Researcher: A glutamine sits among the hydrophobic residues of a strand in our target, an NAD(P)H-dependent oxidoreductase from the Terrabacteria group.

The target sequence, possibly a single domain, is: MNIQFQLFGYTPVLEKADRVVLQFPIQWYSSPALLKQWEDQVLTYGWAYGNKGTALHGKELLIAVTVGADNYGHDDFVGYTIDELLRPLQATSHLIGMRYLKPFAVMGASSISDENLQKAAEEYEQYLQKDVATLGTFE

The starting minibinder, of 68 residues, is: PAKYLVESDRGQRLIVDDDVQAELLEAAKKKLAELPGVLVIAFNEADPANEIVPISPALGDVRITRIQ

Co-folded model of the target and the binder:
């Protein structure tokens, strides 16, 4: 199966969007391998970055993650916040000219109660539409 | 919580707990009909036919299948 044919359709929908949301589970303190493949194939020179590569400029990038544990933070076992572990995506947003919004995260997903899962889903619905602050460098 | 198997043409299998991912995806599907400028791209290993799911009802559906 040819990956180029499967990913070709993303260019038109990305060009029309004002806010692009990447939703994925955190795996090994990072994104799934599939997200990396998507980035490699879709964010091409001369379209997303490089000379005349301005297609995504000014659009918002929102990262929405689920994280199995809730022990992330400078005083916790992992030692890093989720925002810090997402820095490679923030750096990518700078290259492709997107406004990097503060990520949405559901912590403790592997043990979340049904009630808190419903609350997280309701929060996500509102987060998708609300005016979310741009996350600055080193924030 | 539901568990999913992800298969590839190499026979590998992954079990992931993505009940929360599935719930967020359904929340997005319900909400994005009202948000024509928002595109959600969900990376969902639990459905090999739809491992990368773009959601944008106002922009039309883009169907992406598993990549290798």
């Amino acid at each position: 199966m040819n990956i180029q044919f499967q990913l070709f359709g993303y260019t038109p929908v990305l060009e029309k969007a004002d806010r692009v949301v990447l939703q994925f589970p955190i795996q090994w303190y990072s994104s799934p391998a599939l997200l990396k493949q998507w980035e490699d194939q879709v964010l091409t020179y001369g379209w997303a970055y490089g000379n005349k590569g301005t297609a995504l400029h000014g659009k918002e990038l929102l990262i929405a993650v689920t994280v199995g544990a809730d022990n992330y933070g400078h005083d916790d076992f992992v030692g890093y916040t989720i925002d810090e572990l997402l820095r490679p995506l923030q750096a990518t947003s700078h290259l492709i000219g997107m406004r990097y919004l503060k990520p949405f995260a559901v912590m403790g997903a592997s043990s979340i109660s049904d009630e808190n899962l419903q609350k997280a889903a309701e929060e996500y619905e509102q987060y998708l539409q609300k005016d979310v602050a741009t996350l600055g460098t080193f924030e | 919580p539901a568990k999913y198997l992800v298969e590839s043409d190499r026979g590998q299998r992954l079990i992931v707990d993505d009940d929360v991912q599935a719930e967020l995806l359904e929340a997005a599907k319900k909400k994005l009909a009202e948000l024509p400028g928002v595109l959600v791209i969900a990376f969902n290993e639990a459905d090999p036919a739809n491992e990368i799911v773009p959601i944008s009802p106002a922009l039309g559906d883009v169907r992406i299948t598993r990549i290798q």

How do they meet?

Modeller: Every structure and outcome here is computed, and none rests on a binding measurement. That glutamine is target Gln23. The binder's third strand pairs with its strand through backbone hydrogen bonds, while binder Gln21, on the first helix, also hydrogen-bonds to it. That helix continues along the target's surface from Leu117 to Gln129. Each round is compared with the incumbent, the best design so far.

Researcher: What comes of Glu23Leu in the binder's first helix, with Thr65Asn in its fifth strand?

Modeller: Predicted affinity is about the same, so the start remains the incumbent. Leucine keeps the glutamate's contact with target Leu117 and adds Ala121, while the asparagine only grazes the target.

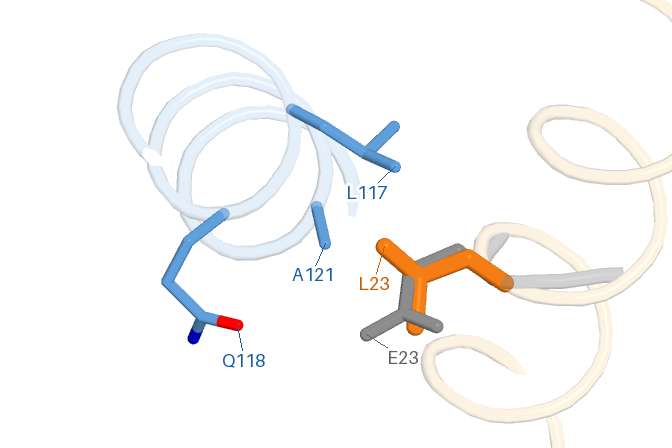
Glu23Leu near target Leu117, Gln118 and Ala121, with the old side chain gray, the new one orange and target residues blue. Here and below, any dashes link polar atoms that lie close in one sampled model; the description keeps to bonds found in a majority of the models.

Researcher: And Leu24Trp in that helix, with Ile67Phe in the fifth strand?

Modeller: The pair is predicted to destabilize the complex greatly. Binder Leu24 nestles against target Phe104, Val106 and Tyr124, whereas binder Ile67 just brushes target Gln6. The variant cannot be placed reliably. Tryptophan may be too bulky, but neither substitution is isolated.

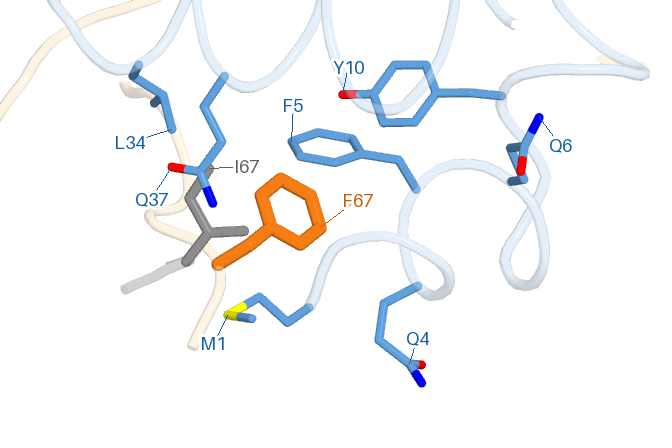
Ile67Phe with target Gln4, Phe5, Gln6 and Tyr10.

Researcher: What about Leu24Pro with Gln68Met, at the binder's end?

Modeller: Predicted affinity is far lower, and no dependable binding mode emerges. Binder Gln68 hardly reaches target Gln37, so I suspect the proline, which removes leucine's packing surface and tends to break helices.

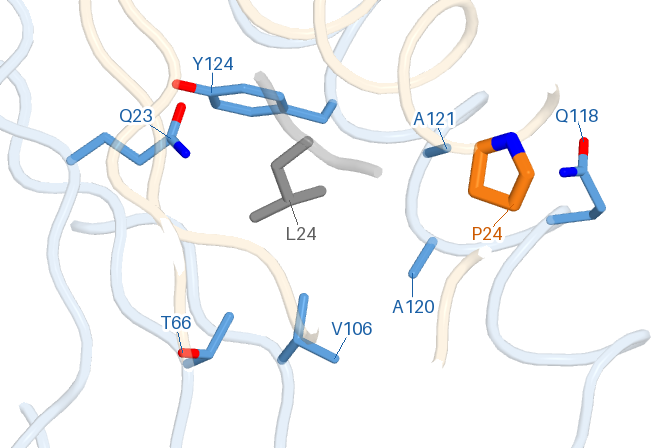
Leu24Pro laid onto the incumbent's pose, near target Thr66, Val106 and Tyr124.

Researcher: How does Leu24Asn fare alone?

Modeller: It is expected to hurt badly. The binder sits differently, and asparagine finds no lasting partner. A small polar amide seems a poor replacement for leucine against the target's hydrophobic patch.

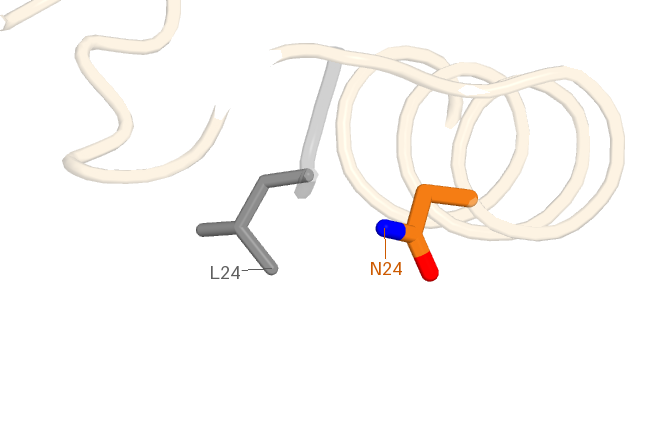
Leu24Asn, with the old binder laid onto the new pose and no target residue near enough to draw.

Researcher: Suppose the helix takes Gln21Arg and Glu23Asp.

Modeller: That variant is predicted to bind much more weakly, and its placement is uncertain. Binder Gln21 hydrogen-bonds to target Gln23, Thr66 and the backbone of Phe24, a network the longer, charged arginine probably cannot reproduce. Aspartate may share the blame, since it favors helices less than the glutamate resting on target Leu117.

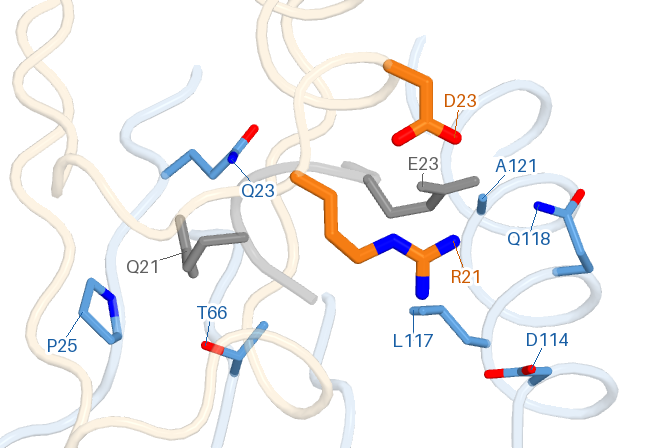
Gln21Arg and Glu23Asp laid onto the incumbent's pose, near target Gln23, Pro25, Thr66 and Leu117.

Researcher: What does Leu24Glu do?

Modeller: It is predicted to destabilize the complex severely. There is no trustworthy structure to inspect, but burying a charge where leucine meets target Phe104 and Tyr124 would probably be costly.

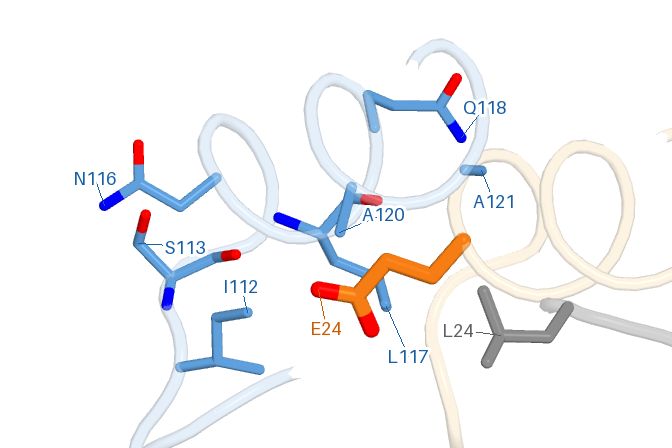
Leu24Glu laid onto the incumbent's pose, near target Leu117, Ala120 and Ala121.

Researcher: And Val40Gln in the third strand, with Phe43Glu in the loop beyond?

Modeller: Predicted affinity is lower. Glutamine keeps valine's contact with target Val21 and adds hydrogen bonds to target Gln23 and Tyr124. The binder shifts, however, and glutamate lacks phenylalanine's packing against target Leu22, Phe24 and Trp38, as well as its backbone bond to Gln23. Those losses plausibly outweigh the gains.

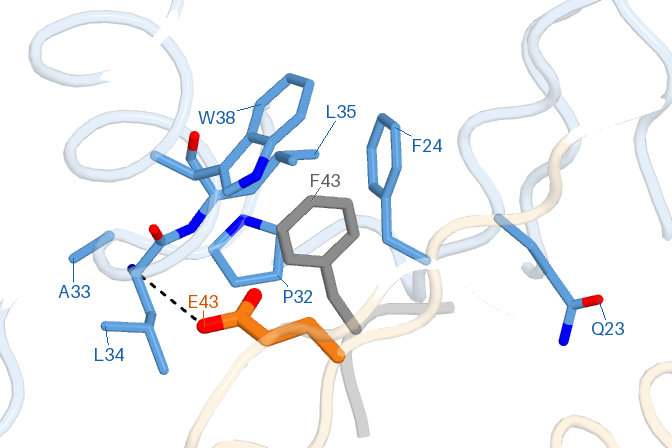
Phe43Glu among target Phe24, Pro32, Leu34, Leu35 and Trp38.

Researcher: How about Phe43Trp?

Modeller: It is predicted to bind far more tightly and becomes the incumbent. Tryptophan retains the backbone bond to target Gln23 and contacts with Leu22, Leu34, Leu35 and Trp38, though not Phe24. Its larger ring may fill this hydrophobic hollow better. Contacts also come and go elsewhere, with binder Arg10 reaching target Phe8, so the cause need not be purely local.

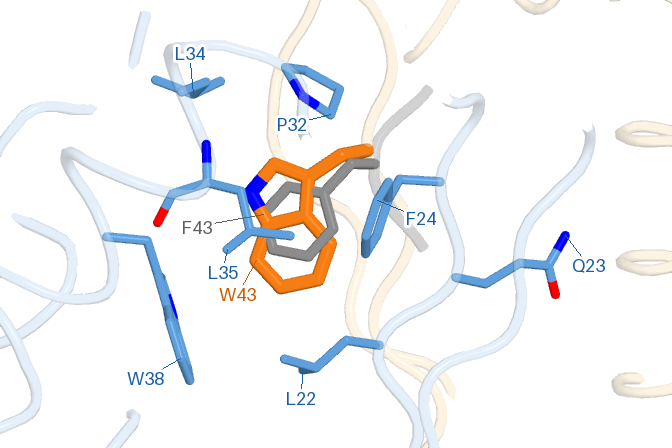
Phe43Trp among target Leu22, Phe24, Leu34, Leu35 and Trp38.

Researcher: With binder Trp43 carried forward, what does Leu24Pro do alone?

Modeller: Predicted affinity falls steeply. Leucine's fit against target Phe104 and Tyr124 gives way to a complex with no reliable arrangement. Here proline alone is responsible, presumably through lost packing and a disturbed helix.

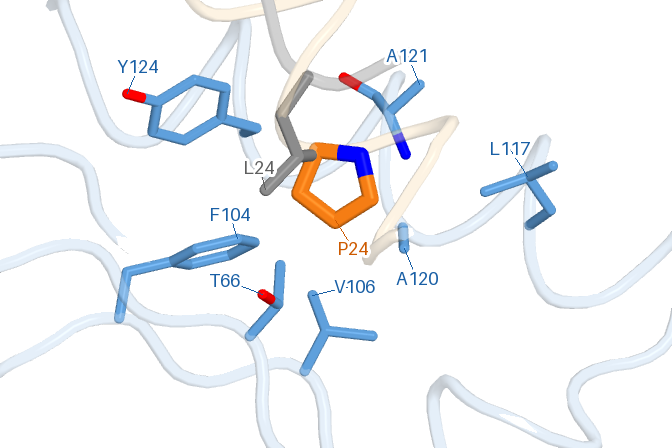
Leu24Pro laid onto the incumbent's pose, near target Phe104, Val106 and Tyr124.

Researcher: What of Leu25Val and Lys30Arg, both in the helix?

Modeller: Together they are expected to hurt greatly. Arginine preserves lysine's salt bridge to target Glu125, but valine scarcely reaches target Gln23, which leucine leans on. Binder Gln21 also loses its backbone hydrogen bond to that glutamine. The shorter, beta-branched valine is the likelier cause, though this round cannot separate the two.

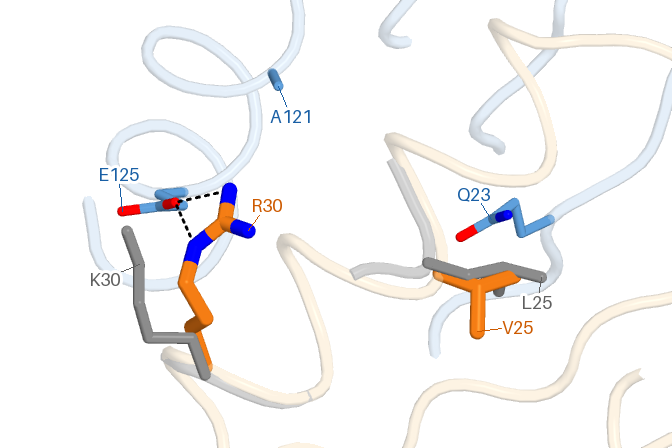
Lys30Arg and Leu25Val with target Gln23, Ala121 and Glu125.

Researcher: And the loop substitutions Trp43Ile and Ile52Pro?

Modeller: They are predicted to stabilize the complex, and both pass into the new incumbent. Binder Ile43 keeps the backbone bond to target Gln23 and the contacts with Leu34 and Leu35, trading Leu22 and Trp38 for Phe24. Binder Pro52 covers target Phe5, Leu34 and Trp38, as its predecessor does. Proline may stiffen the loop usefully, but the credit belongs to the pair.

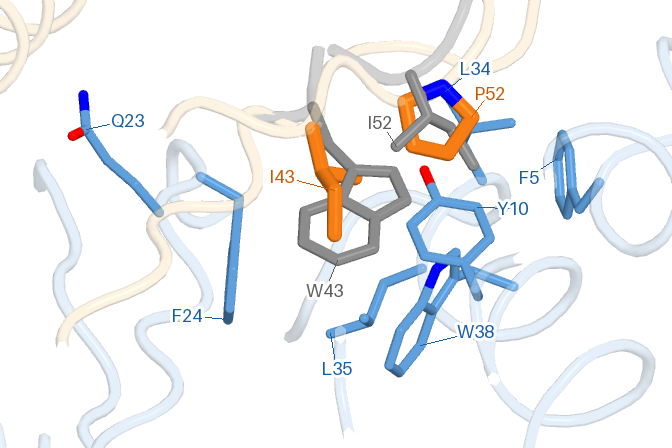
Trp43Ile and Ile52Pro among target Phe5, Phe24, Leu34, Leu35 and Trp38.

Researcher: What follows from Asp18Leu, in the loop before the helix, with Ile43Tyr?

Modeller: Much weaker binding is predicted. Leucine cannot make aspartate's hydrogen bond to target Thr66 and only skims Pro25. Tyrosine holds the backbone bond but loses target Leu35, and several binder residues part from target Phe8. Either substitution could be responsible.

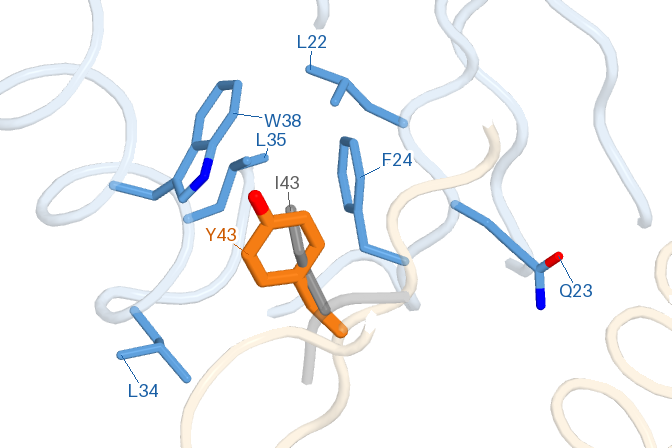
Ile43Tyr with target Gln23, Phe24, Leu34 and Leu35.

Researcher: How do Leu14Met, in the second strand, and Leu24Arg fare?

Modeller: Predicted affinity is lower. Methionine gives up a faint contact with target Leu34. Arginine stays against target Tyr124 and reaches Gln23, Ala64, Val65 and Thr66, hydrogen-bonding to the Ala64 backbone. Yet it leaves target Phe104, and binder Asp18 loses its bond to target Thr66. Its long chain may mimic leucine only in part.

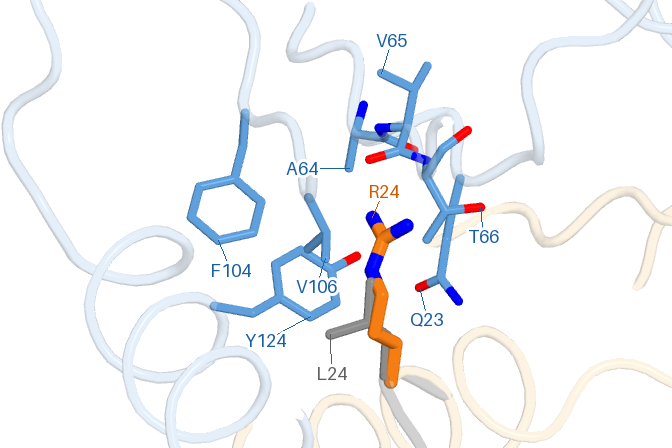
Leu24Arg among target Gln23, Ala64, Thr66, Phe104 and Tyr124.

Researcher: What about Glu45Gln, in the loop after the third strand?

Modeller: It is expected to make little difference, and the incumbent stands. Both side chains merely brush target Gln27, Pro32 and Leu34, so the charge seems unimportant here.

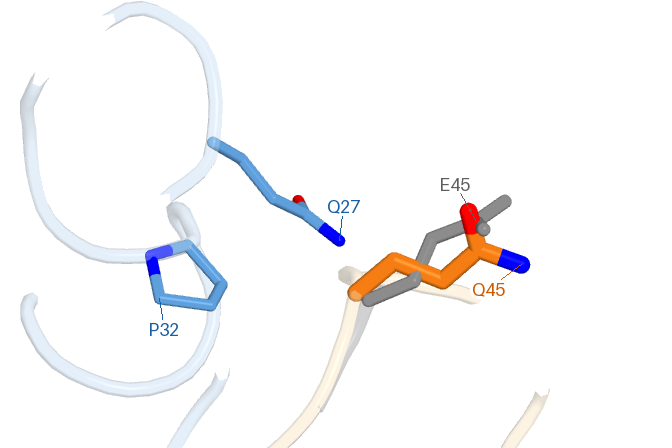
Glu45Gln beside target Gln27 and Pro32.

Researcher: And Ile41Val, within the third strand?

Modeller: It is predicted to destabilize the complex sharply. Valine keeps the backbone bonds to target Val21 and Gln23, still meets Leu22 and Trp38, and adds Tyr10, while binder Pro54 loses target Phe8. These contacts do not explain so large a drop, though the missing carbon might leave a cavity.

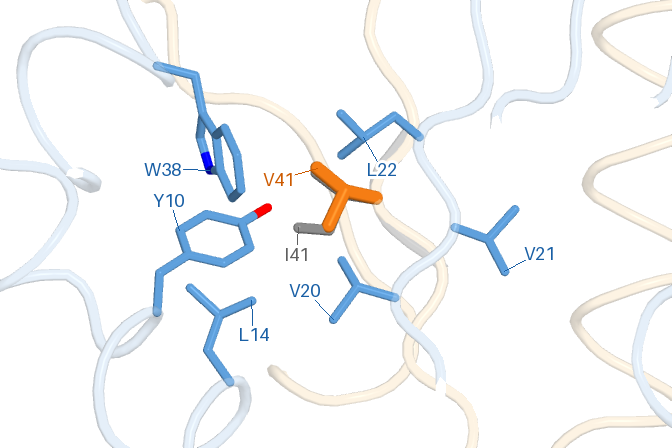
Ile41Val among target Tyr10, Val21, Leu22 and Trp38.

Researcher: What happens with Gln12Met in the second strand and Leu59Met in a loop?

Modeller: Predicted affinity is essentially unchanged, and neither is kept. Binder position 12 still lies against target Phe8, and position 59 against target Phe8 and Val13. Flexible methionine apparently offers an equivalent surface.

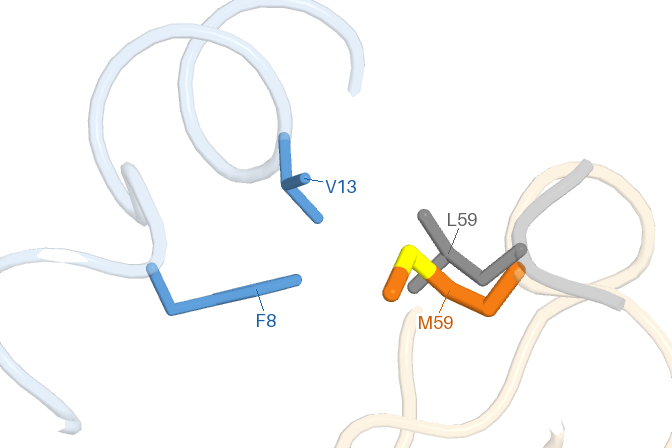
Leu59Met beside target Phe8 and Val13.

Researcher: How about Arg10Phe in a loop, with Lys30Tyr in the helix?

Modeller: The variant is predicted to bind about as tightly as the incumbent, which stays. Arginine's contact with target Phe8 disappears, as does lysine's now marginal one with target Glu125. Neither ring finds a steady partner, suggesting that both contacts are dispensable.

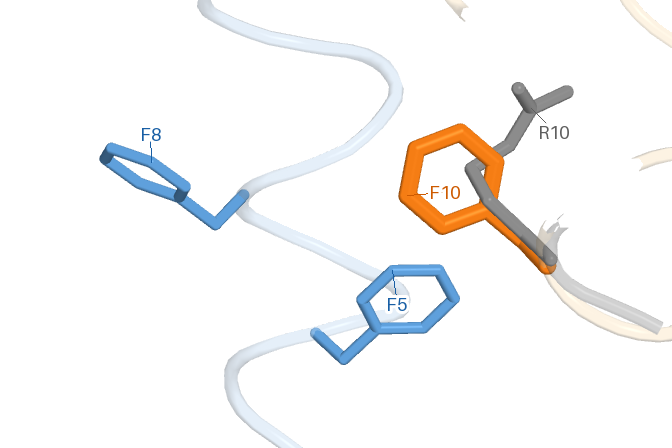
Arg10Phe with target Phe5 and Phe8.

Researcher: And Pro52Ile with Leu59Ile, both in loops?

Modeller: They are expected to hurt a great deal. Binder Ile52 meets the same target residues as proline, while binder Ile59 keeps target Val13 but loses Phe8. Binder Asn44 also leaves target Pro25. A looser loop, altered side-chain branching or both could account for it.

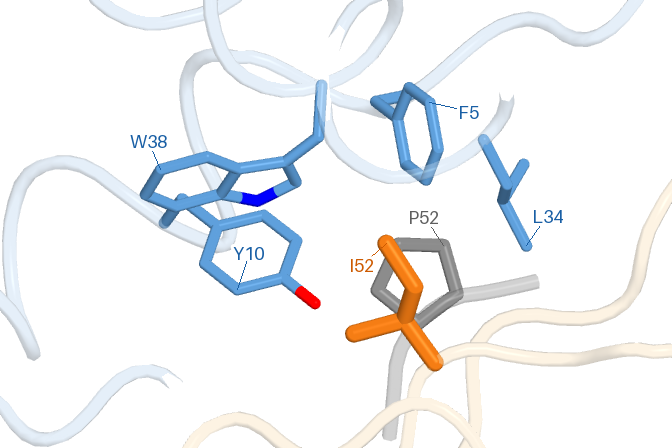
Pro52Ile among target Phe5, Tyr10, Leu34 and Trp38.

Researcher: What does Lys31Ala do in the helix?

Modeller: Predicted affinity is far lower. Lysine lies along target Glu125 and Gln129 and hydrogen-bonds to the latter. Alanine touches target Glu125 and Leu128 but cannot supply that bond, which probably helps secure this end of the helix.

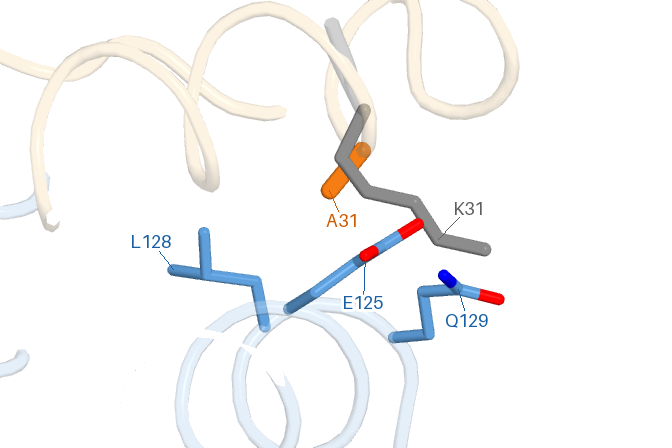
Lys31Ala beside target Glu125, Leu128 and Gln129.

Researcher: Which design ranks highest overall?

Modeller: The one differing from the start by Phe43Ile and Ile52Pro. It is predicted to bind far more tightly than the start, and its interface is modelled with confidence.

Its sequence is: PAKYLVESDRGQRLIVDDDVQAELLEAAKKKLAELPGVLVIAINEADPANEPVPISPALGDVRITRIQ

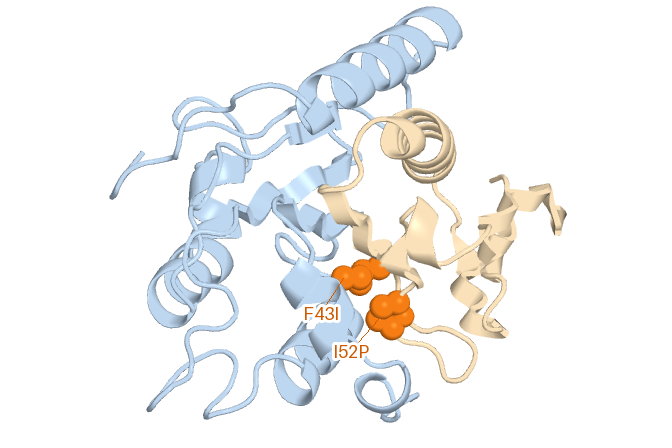
The whole final complex, target pale blue and binder pale orange, with the side chains from Phe43Ile and Ile52Pro as orange spheres.

Researcher: So what does this target want from a binder?

Modeller: The predictions favor backbone pairing from binder Gly37 through Ile43 along target Asp18 to Gln23, backed by closely fitted hydrophobic side chains. Binder position 41 prefers isoleucine to valine. At binder position 43, facing target Leu34 and Leu35, tryptophan outranks phenylalanine, and isoleucine ranks higher still when paired with binder Pro52. Variants with glutamate or tyrosine at 43 fall behind, though each carries another substitution.

On the binder's helix, they favor Leu24 against target Phe104 and Tyr124, and the long hydrogen-bond donor Lys31 at target Gln129. Evidence from paired substitutions also supports keeping binder Asp18 and Gln21 for their hydrogen bonds, and binder Leu25 and Leu59 for their packing.

They argue against proline, polar or charged residues, and probably great bulk, at binder position 24, and against shortening positions 31 or 41. Binder positions 10, 12, 45 and 65 appear more forgiving, but the substitutions tried there bring no predicted gain.